The only tyrosine in the target, a bacterial ferritin-like domain-containing protein, lies in a largely helical site that mixes charged side chains with leucines and an isoleucine. The binder is a nanobody (VHH), numbered sequentially along its chain rather than by an antibody convention. All structures here are computer models, and the effects on binding are predicted from them rather than measured.

Target sequence: MPAVTPKPVKTSDEAEDMLRFDLENEKETIRNYRRRIKQADELNEFALGEDLREILRDEQDHLNALATALGIDTPDPGIAD

Starting nanobody: QVQLQESGGGLVQPGGSLRLSCAASGSTSSIIAIGWYRQAPGKQREQVATIYGNLFTDYADSVKGRFTISRDNAKNTVYLQMNSLKPEDTAVYYCNALYKVSRRSRADSWGQGTQVTVSS

In silico complex, binder last:
Amino acid sequence: MPAVTPKPVKTSDEAEDMLRFDLENEKETIRNYRRRIKQADELNEFALGEDLREILRDEQDHLNALATALGIDTPDPGIAD
Amino acid sequence: QVQLQESGGGLVQPGGSLRLSCAASGSTSSIIAIGWYRQAPGKQREQVATIYGNLFTDYADSVKGRFTISRDNAKNTVYLQMNSLKPEDTAVYYCNALYKVSRRSRADSWGQGTQVTVSS
């Protein structure tokens, strides 16, 4: 199967828009993990909760990196409903 | 390592049903999450349904109420029951498992995919 080259970013404004899109996706991802961790704790599923917390830590690092690339403070993702 | 083998795809008419199976082998006790993704031609791969541990299920909005993920721990097998199939469900369906390799290292395994075609 031939390699597929990603579409190049057209302008610096478009690069920023893509980063902001990625930032919002990452915030939603973190909200979902926060919810699953809370649910796991409520059911005393502490081993699963530990695995989810480790994943969440990596996602938080990714959110921080995206915020840094945008030159903003890391936003609070909140909790997904 | 975790290996995944899918089955159950095929051709079905709109409104029909299929059940996909994903048999997991290897280090199956290390699996954190397992589920189904799909990719239609010209589209990005998207999540369809995922089960976390034995407890929580997530579904894409487009399949809620029509698809059901379930797990048989004795067989290390995950199923996707697909009901009320629509032409837009046509895609290659992939099984994916997220599993621990070490305390701080995780990996994904992917199946080879199974074609689901919903057509008159």
């Amino acid at each position: 199967m031939p390699a597929v080259t990603p579409k190049p970013v057209k302008t610096s404004d478009e690069a920023e828009d893509m980063l902001r899109f990625d930032l919002e996706n990452e915030k939603e991802t973190i909200r979902n993990y926060r919810r699953r961790i809370k649910q796991a704790d409520e059911l005393n599923e502490f081993a699963l909760g530990e695995d989810l917390r480790e994943i969440l830590r990596d996602e938080q690092d990714h959110l921080n990196a995206l915020a840094t690339a945008l030159g903003i403070d890391t936003p609070d993702p909140g909790i997904a409903d | 390592q975790v290996q995944l083998q899918e089955s159950g795809g095929g051709l079905v008419q709109p409104g029909g049903s299929l059940r996909l199976s994903c048999a997991a082998s290897g280090s199956t006790s290390s699996i954190i999450a397992i589920g189904w993704y799909r990719q239609a031609p010209g589209k990005q791969r998207e999540q369809v349904a995922t089960i976390y541990g034995n407890l929580f299920t997530d579904y894409a909005d487009s399949v809620k109420g029509r698809f059901t993920i379930s797990r048989d721990n004795a067989k290390n097998t995950v199923y996707l029951q697909m009901n009320s199939l629509k032409p837009e469900d046509t895609a290659v369906y992939y099984c994916n498992a997220l599993y621990k390799v070490s305390r701080r290292s995780r990996a994904d395994s992917w199946g080879q995919g199974t074609q689901v075609t919903v057509s008159s």

Each trial mutates the baseline, the best design up to that point. The first baseline is the starting nanobody, which has no reliably modelled position on the target.

## Trial 1: position 106

R106->Y replaces a charged CDR3 residue, whose contacts cannot yet be assigned, with an aromatic one. Predicted binding is essentially unchanged, and the baseline stays. The variant also lacks a dependable pose, so the comparison says little about what this position prefers.

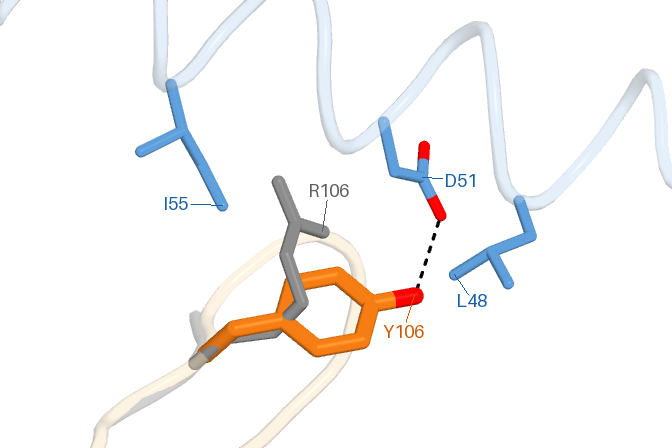
R106->Y near target L48, D51 and I55, with the old binder laid onto the new pose, the old side chain gray, the new one orange and target residues blue. The close-ups each come from a single predicted structure, whose polar contacts are dashed; only those that persist from model to model count as bonds in the text.

## Trial 2: position 52

Y52->T shrinks a CDR2 residue, again with no known contacts. Predicted affinity increases, and the mutation is kept. T52 lightly touches target L48 and L52. A short, branched side chain plausibly fits against these leucines where a tyrosine ring would hold CDR2 away.

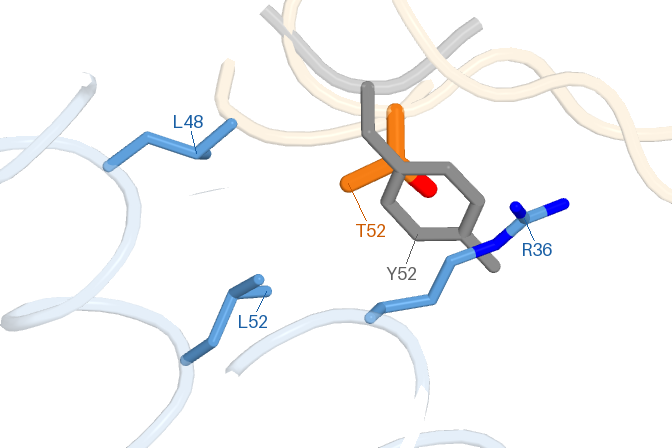
Y52->T with target R36, L48 and L52.

## Trial 3: position 33

A33->V enlarges a CDR1 residue that has no consistent contact with the target. The mutation is predicted to stabilize the complex and joins the baseline. V33 just reaches target Y33, although binder K100 loses its contact with target D51. The two added methyl groups may fill a small gap beside the ring.

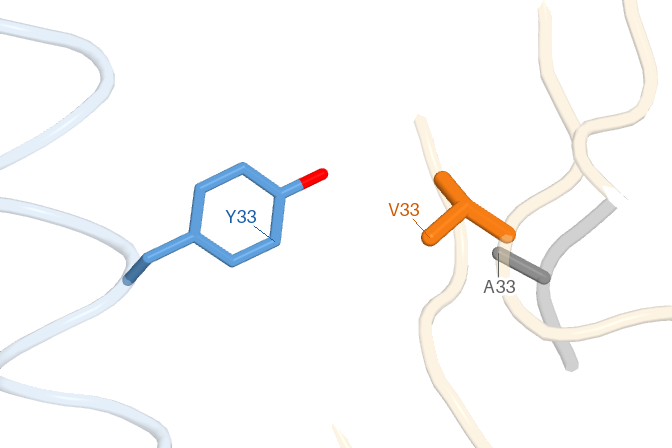
A33->V beside target Y33.

## Trial 4: position 53

G53->A adds a methyl group in CDR2, where the glycine grazes target L48. Predicted affinity decreases sharply, so G53 stays. The variant cannot be placed with confidence. There may be no room for a side chain here, or the loop may need a backbone conformation that only glycine adopts easily.

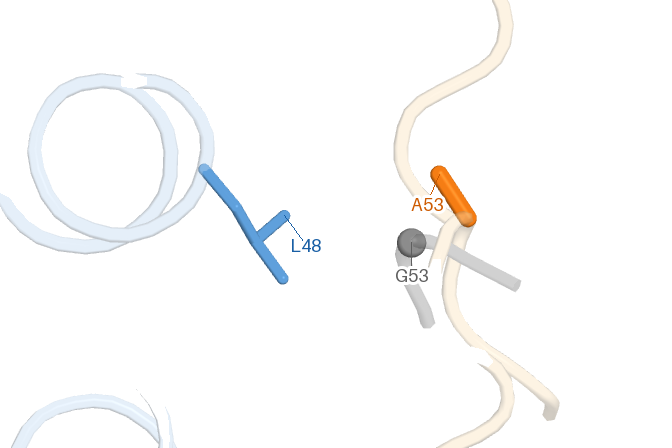
G53->A beside target L48.

## Trial 5: position 32

I32->F puts an aromatic ring in place of a CDR1 isoleucine that rests against target D51 and I55. Predicted binding is greatly reduced, and the baseline is unchanged. No reliable pose remains, possibly because the rigid ring is too bulky for the space against this helix.

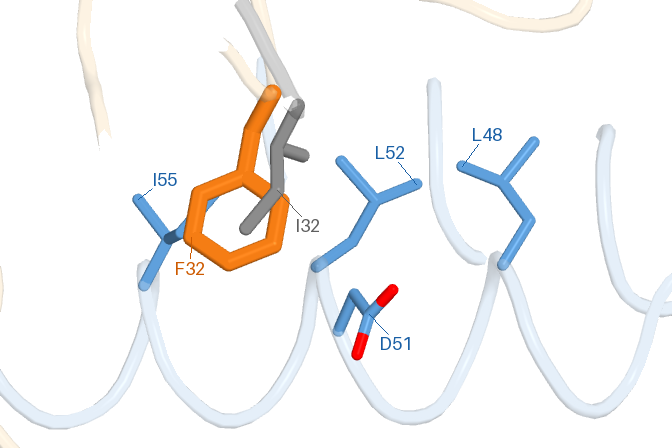
I32->F with target L48, D51, L52 and I55.

## Trial 6: positions 98, 106 and 108

L98->T, R106->Y and D108->S alter CDR3 together. Binder L98 contacts target I55, while R106 lies against target E54 and I55 and forms salt bridges with target E54 and D58. Binder D108 has no persistent contact. Predicted binding is improved, and all three mutations are carried forward.

T98 keeps the I55 contact, and S108 still makes none. Y106 hydrogen-bonds to target D51 and lies across D51, E54 and I55. The pose shifts: binder V33 now touches target R36, binder Y37 hydrogen-bonds to it, and binder Q44 meets target E24. In exchange, target R36 loses a hydrogen bond to the binder's T57 backbone and a salt bridge with binder D58. The new seating may explain the gain, but this trial alone cannot divide the credit among the mutations.

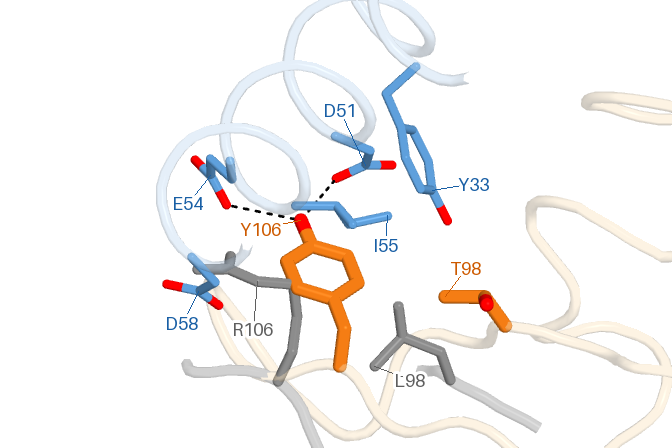
R106->Y and L98->T with target Y33, D51, E54, I55 and D58.

## Trial 7: position 50

T50->W introduces the largest side chain at a CDR2 position that only brushes target R36. It is predicted to destabilize the complex severely and is discarded. W50 contacts target N32, and binder V33 gains contact with target Y33. However, three framework interactions disappear: binder Y37 with target R36, binder Q44 with target E24, and binder Q47 with target N32. The indole appears to win its contact by displacing the framework.

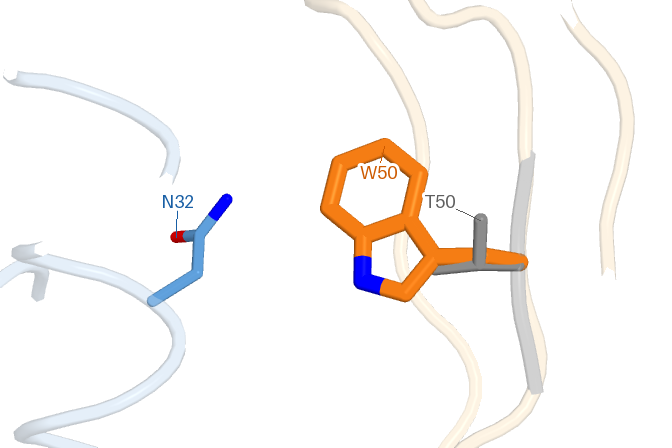
T50->W beside target N32, with the old binder laid onto the new pose.

## Trial 8: positions 52 and 55

T52->Y and L55->N both change CDR2, where T52 sits against target L48 and L52 and binder L55 against the target's loop residue E45. Predicted affinity decreases steeply, and neither mutation is kept. The pose becomes uncertain. This agrees with the preference for threonine in trial 2, although the polar asparagine could also contribute.

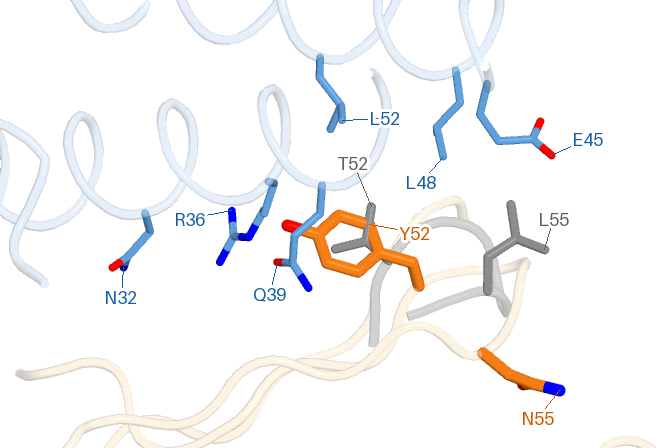
T52->Y and L55->N, laid onto the baseline pose, with target N32, R36, Q39, E45, L48 and L52.

## Trial 9: positions 33, 58 and 106

V33->L, D58->H and Y106->H affect all three CDRs. Binder V33 touches target R36, binder D58 forms a salt bridge with target R35, and Y106 hydrogen-bonds to target D51 while covering E54 and I55. Predicted binding is much reduced, and the baseline stands. The model finds no dependable placement. Removing the charge that pairs with R35 and shortening the aromatic residue at 106 are both plausible costs, but neither can be separated from the leucine's effect.

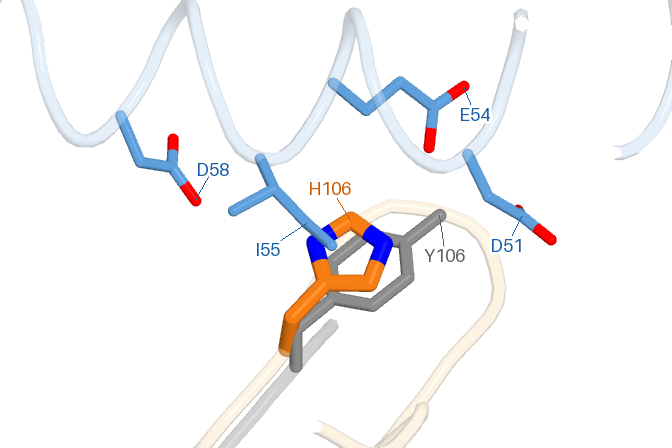
Y106->H, laid onto the baseline pose, with target D51, E54, I55 and D58.

## Trial 10: position 106

Y106->R restores the original arginine, removing the ring that lies over target D51, E54 and I55 and its hydrogen bond to D51. A large decrease in predicted affinity follows, so Y106 stays.

R106 regains its salt bridges with target E54 and D58, contacts E54 and I55, and hydrogen-bonds to the E54 backbone. The pose shifts again, reversing the changes of trial 6: binder T57 and D58 return to target R36, while the contacts gained by binder V33, Y37 and Q44 are lost. This single reversion shows that tyrosine matters in the current background, even though it made no clear difference in trial 1. It probably supports a better overall seating, which outweighs salt bridges that may be exposed to water.

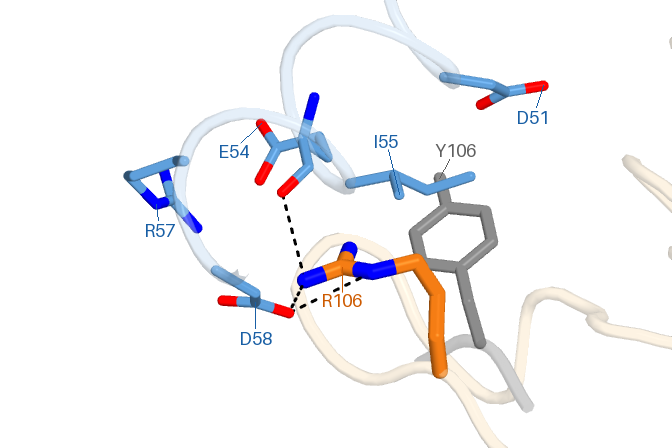
Y106->R with target D51, E54, I55, R57 and D58.

## Trial 11: position 32

I32->R places a positive charge where the isoleucine contacts target D51. The complex is predicted to be strongly destabilized, and the mutation is dropped. No trustworthy pose is found, despite the nearby acid. As with phenylalanine, the side chain may be too large, and its charge would be costly to bury near target L48, L52 and I55.

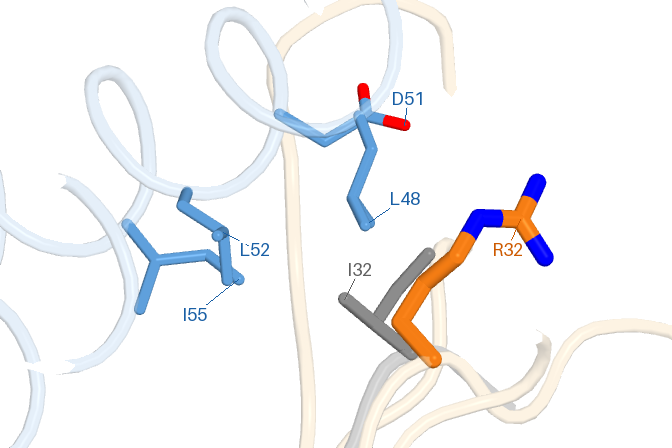
I32->R, laid onto the baseline pose, with target L48, D51, L52 and I55.

## Trial 12: positions 32 and 55

I32->E and L55->N replace two aliphatic binder residues, which touch target D51 and E45 respectively. Predicted binding is heavily reduced, leaving the baseline as it is. The variant has no well-defined position. Repulsion between E32 and target D51 is a reasonable explanation, but L55->N also appears in trial 8 and may share the blame.

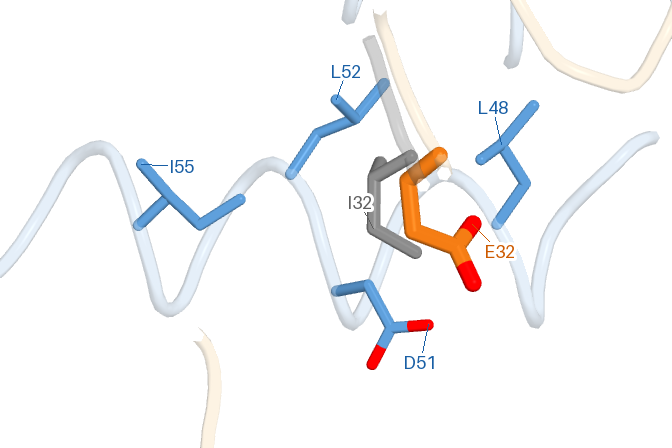
I32->E, laid onto the baseline pose, with target L48, D51, L52 and I55.

## Trial 13: position 98

T98->W enlarges a CDR3 residue that abuts target I55. Predicted affinity decreases substantially, and T98 is retained. The nanobody can no longer be placed reliably. Both leucine and threonine are accommodated here, so the indole probably exceeds the available space.

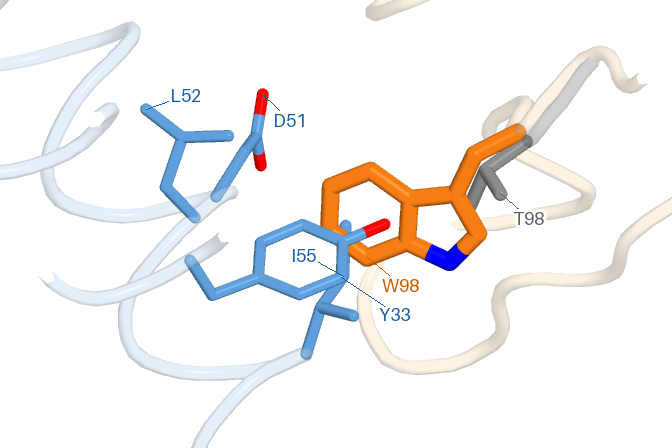
T98->W, laid onto the baseline pose, with target Y33, D51, L52 and I55.

## Trial 14: position 33

V33->F puts a ring at the CDR1 position that contacts target R36. Predicted binding is reduced, though less than in the preceding trial, and V33 stays. F33 reaches target Y33, R36 and L52, but binder T52 loses target L52 and binder Q44 loses target E24. The ring seems to crowd out its neighbour. Together with trial 3, this suggests a space suited to a side chain between alanine and phenylalanine in size.

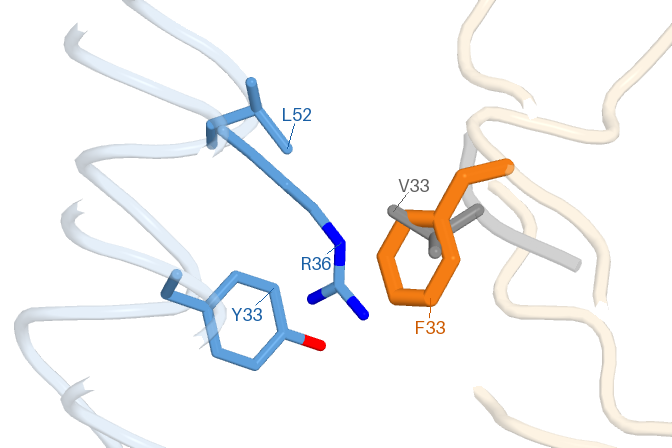
V33->F with target Y33, R36 and L52.

## Trial 15: positions 32 and 107

I32->L changes the branching of the CDR1 residue that touches target D51, and A107->G trims a CDR3 residue with no stable contact. The pair is predicted to stabilize the complex and becomes part of the baseline. L32 still touches D51, G107 makes no steady contact, and binder K100 regains its contact with D51. Either a better-fitting leucine or a more flexible CDR3 could let the lysine settle there.

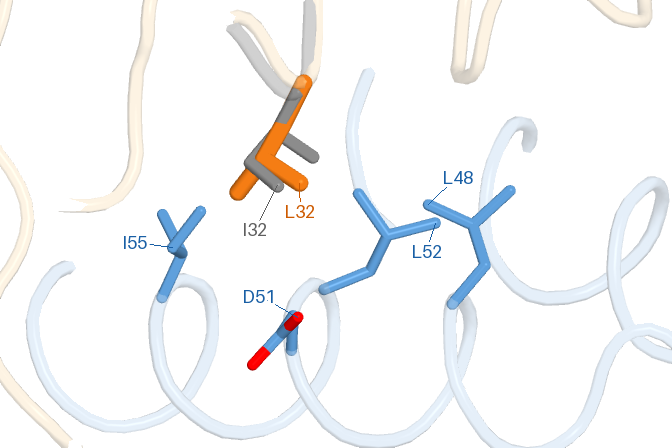
I32->L with target L48, D51, L52 and I55.

## Trial 16: positions 50, 55 and 58

T50->V, L55->Y and D58->E all lie in CDR2. Binder T50 skims target R36, binder L55 contacts target E45, and binder D58 pairs with target R35. Predicted affinity decreases markedly, and the set is discarded.

Locally the contacts look favorable. V50 still skims R36, Y55 adds a hydrogen bond to E45, and E58 forms salt bridges with both R35 and R36. However, binder Q44 loses its hydrogen bond to the target's F21 backbone, and binder Q47 loses its backbone hydrogen bond to target E28 and its packing against N32. As in trial 7, gains in CDR2 seem to come at the framework's expense, though the responsible mutation is unknown.

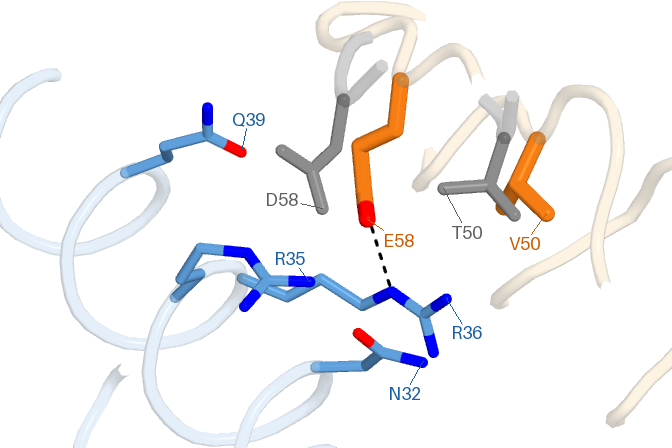
D58->E and T50->V with target N32, R35, R36 and Q39.

## Trial 17: position 104

R104->Y replaces a CDR3 arginine that makes only marginal contact with target E54. The mutation is predicted to destabilize the complex considerably and is not kept. Y104 sits more firmly against E54, while the binder's T57 backbone loses its hydrogen bond to target Q39. These changes do not readily explain so large an effect, although losing a positive charge near an acidic surface may contribute.

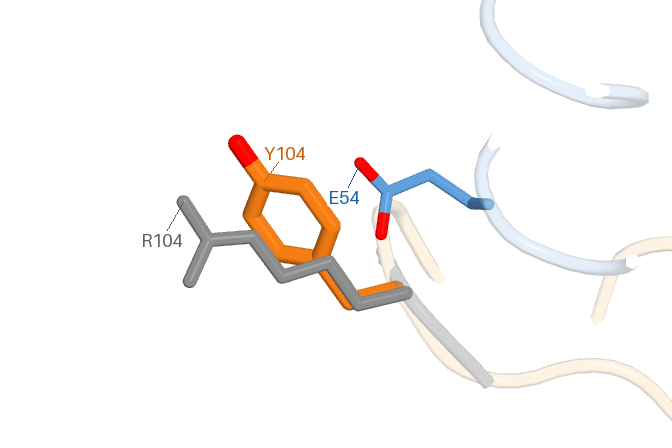
R104->Y beside target E54.

## Trial 18: position 56

F56->V shortens a CDR2 residue whose ring lies against target R36, Q39, A40 and L43. Predicted binding is greatly reduced, and F56 remains. The pose is no longer reliable. Valine is probably too small to span this patch, which suggests that the ring acts as an anchor.

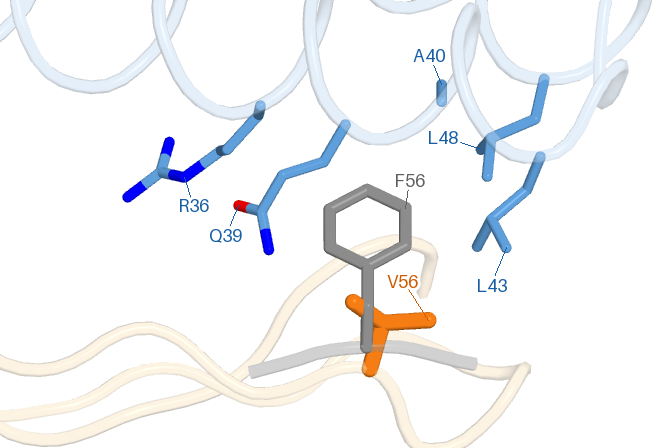
F56->V, laid onto the baseline pose, with target R36, Q39, A40, L43 and L48.

## The final design

The best design is the baseline established in trial 15. It carries I32->L, A33->V, Y52->T, L98->T, R106->Y, A107->G and D108->S. Its predicted binding is greatly improved over the start, and its interface is modelled with confidence.

Final nanobody: QVQLQESGGGLVQPGGSLRLSCAASGSTSSILVIGWYRQAPGKQREQVATITGNLFTDYADSVKGRFTISRDNAKNTVYLQMNSLKPEDTAVYYCNATYKVSRRSYGSSWGQGTQVTVSS

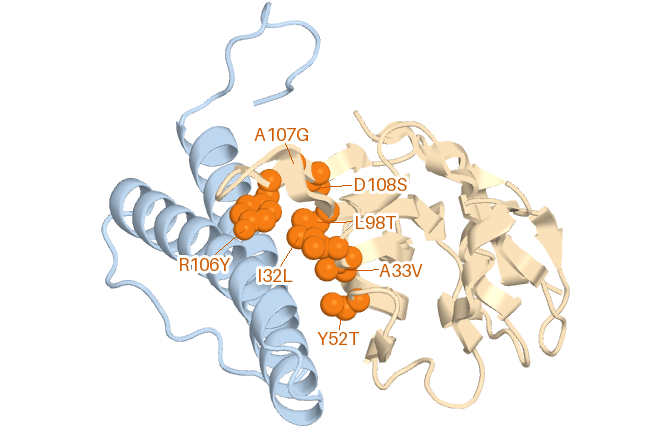
The whole final complex, with the target pale blue, the binder pale orange and the side chains that differ from the start as orange spheres.

## What the predictions favor against this target

The predictions favor aromatic residues at two binder positions: F56 on the patch formed by target R36, Q39, A40 and L43, and Y106 across target D51, E54 and I55. Target D51 is also engaged by a hydrogen bond from Y106, a salt bridge from binder K100 and contact with binder L32. Arginine is preferred to tyrosine at binder position 104.

Between the two rings, compact side chains fare best. The binder uses leucine at 32, valine at 33 against target R36, threonine at 52 against target L48 and L52, and glycine at 53. Its T98 hydrogen-bonds to target Y33 in the final model.

Polar contacts complete the interface. In the binder's framework, Y37 hydrogen-bonds to target R36, Q44 to target F21 and N25, and Q47 to target E28, N32 and R36. In CDR2, the T57 backbone bonds to target Q39 and D58 pairs with target R35, while L55 adds packing against target E45. These residues are not mutated individually, so their separate contributions are uncertain.

The predictions argue against large rings at binder positions 32, 33, 50, 52 and 98, against charge at 32, and against even a methyl group at 53. An extra salt bridge or hydrogen bond is not enough to raise predicted affinity when it comes with the loss of framework contacts.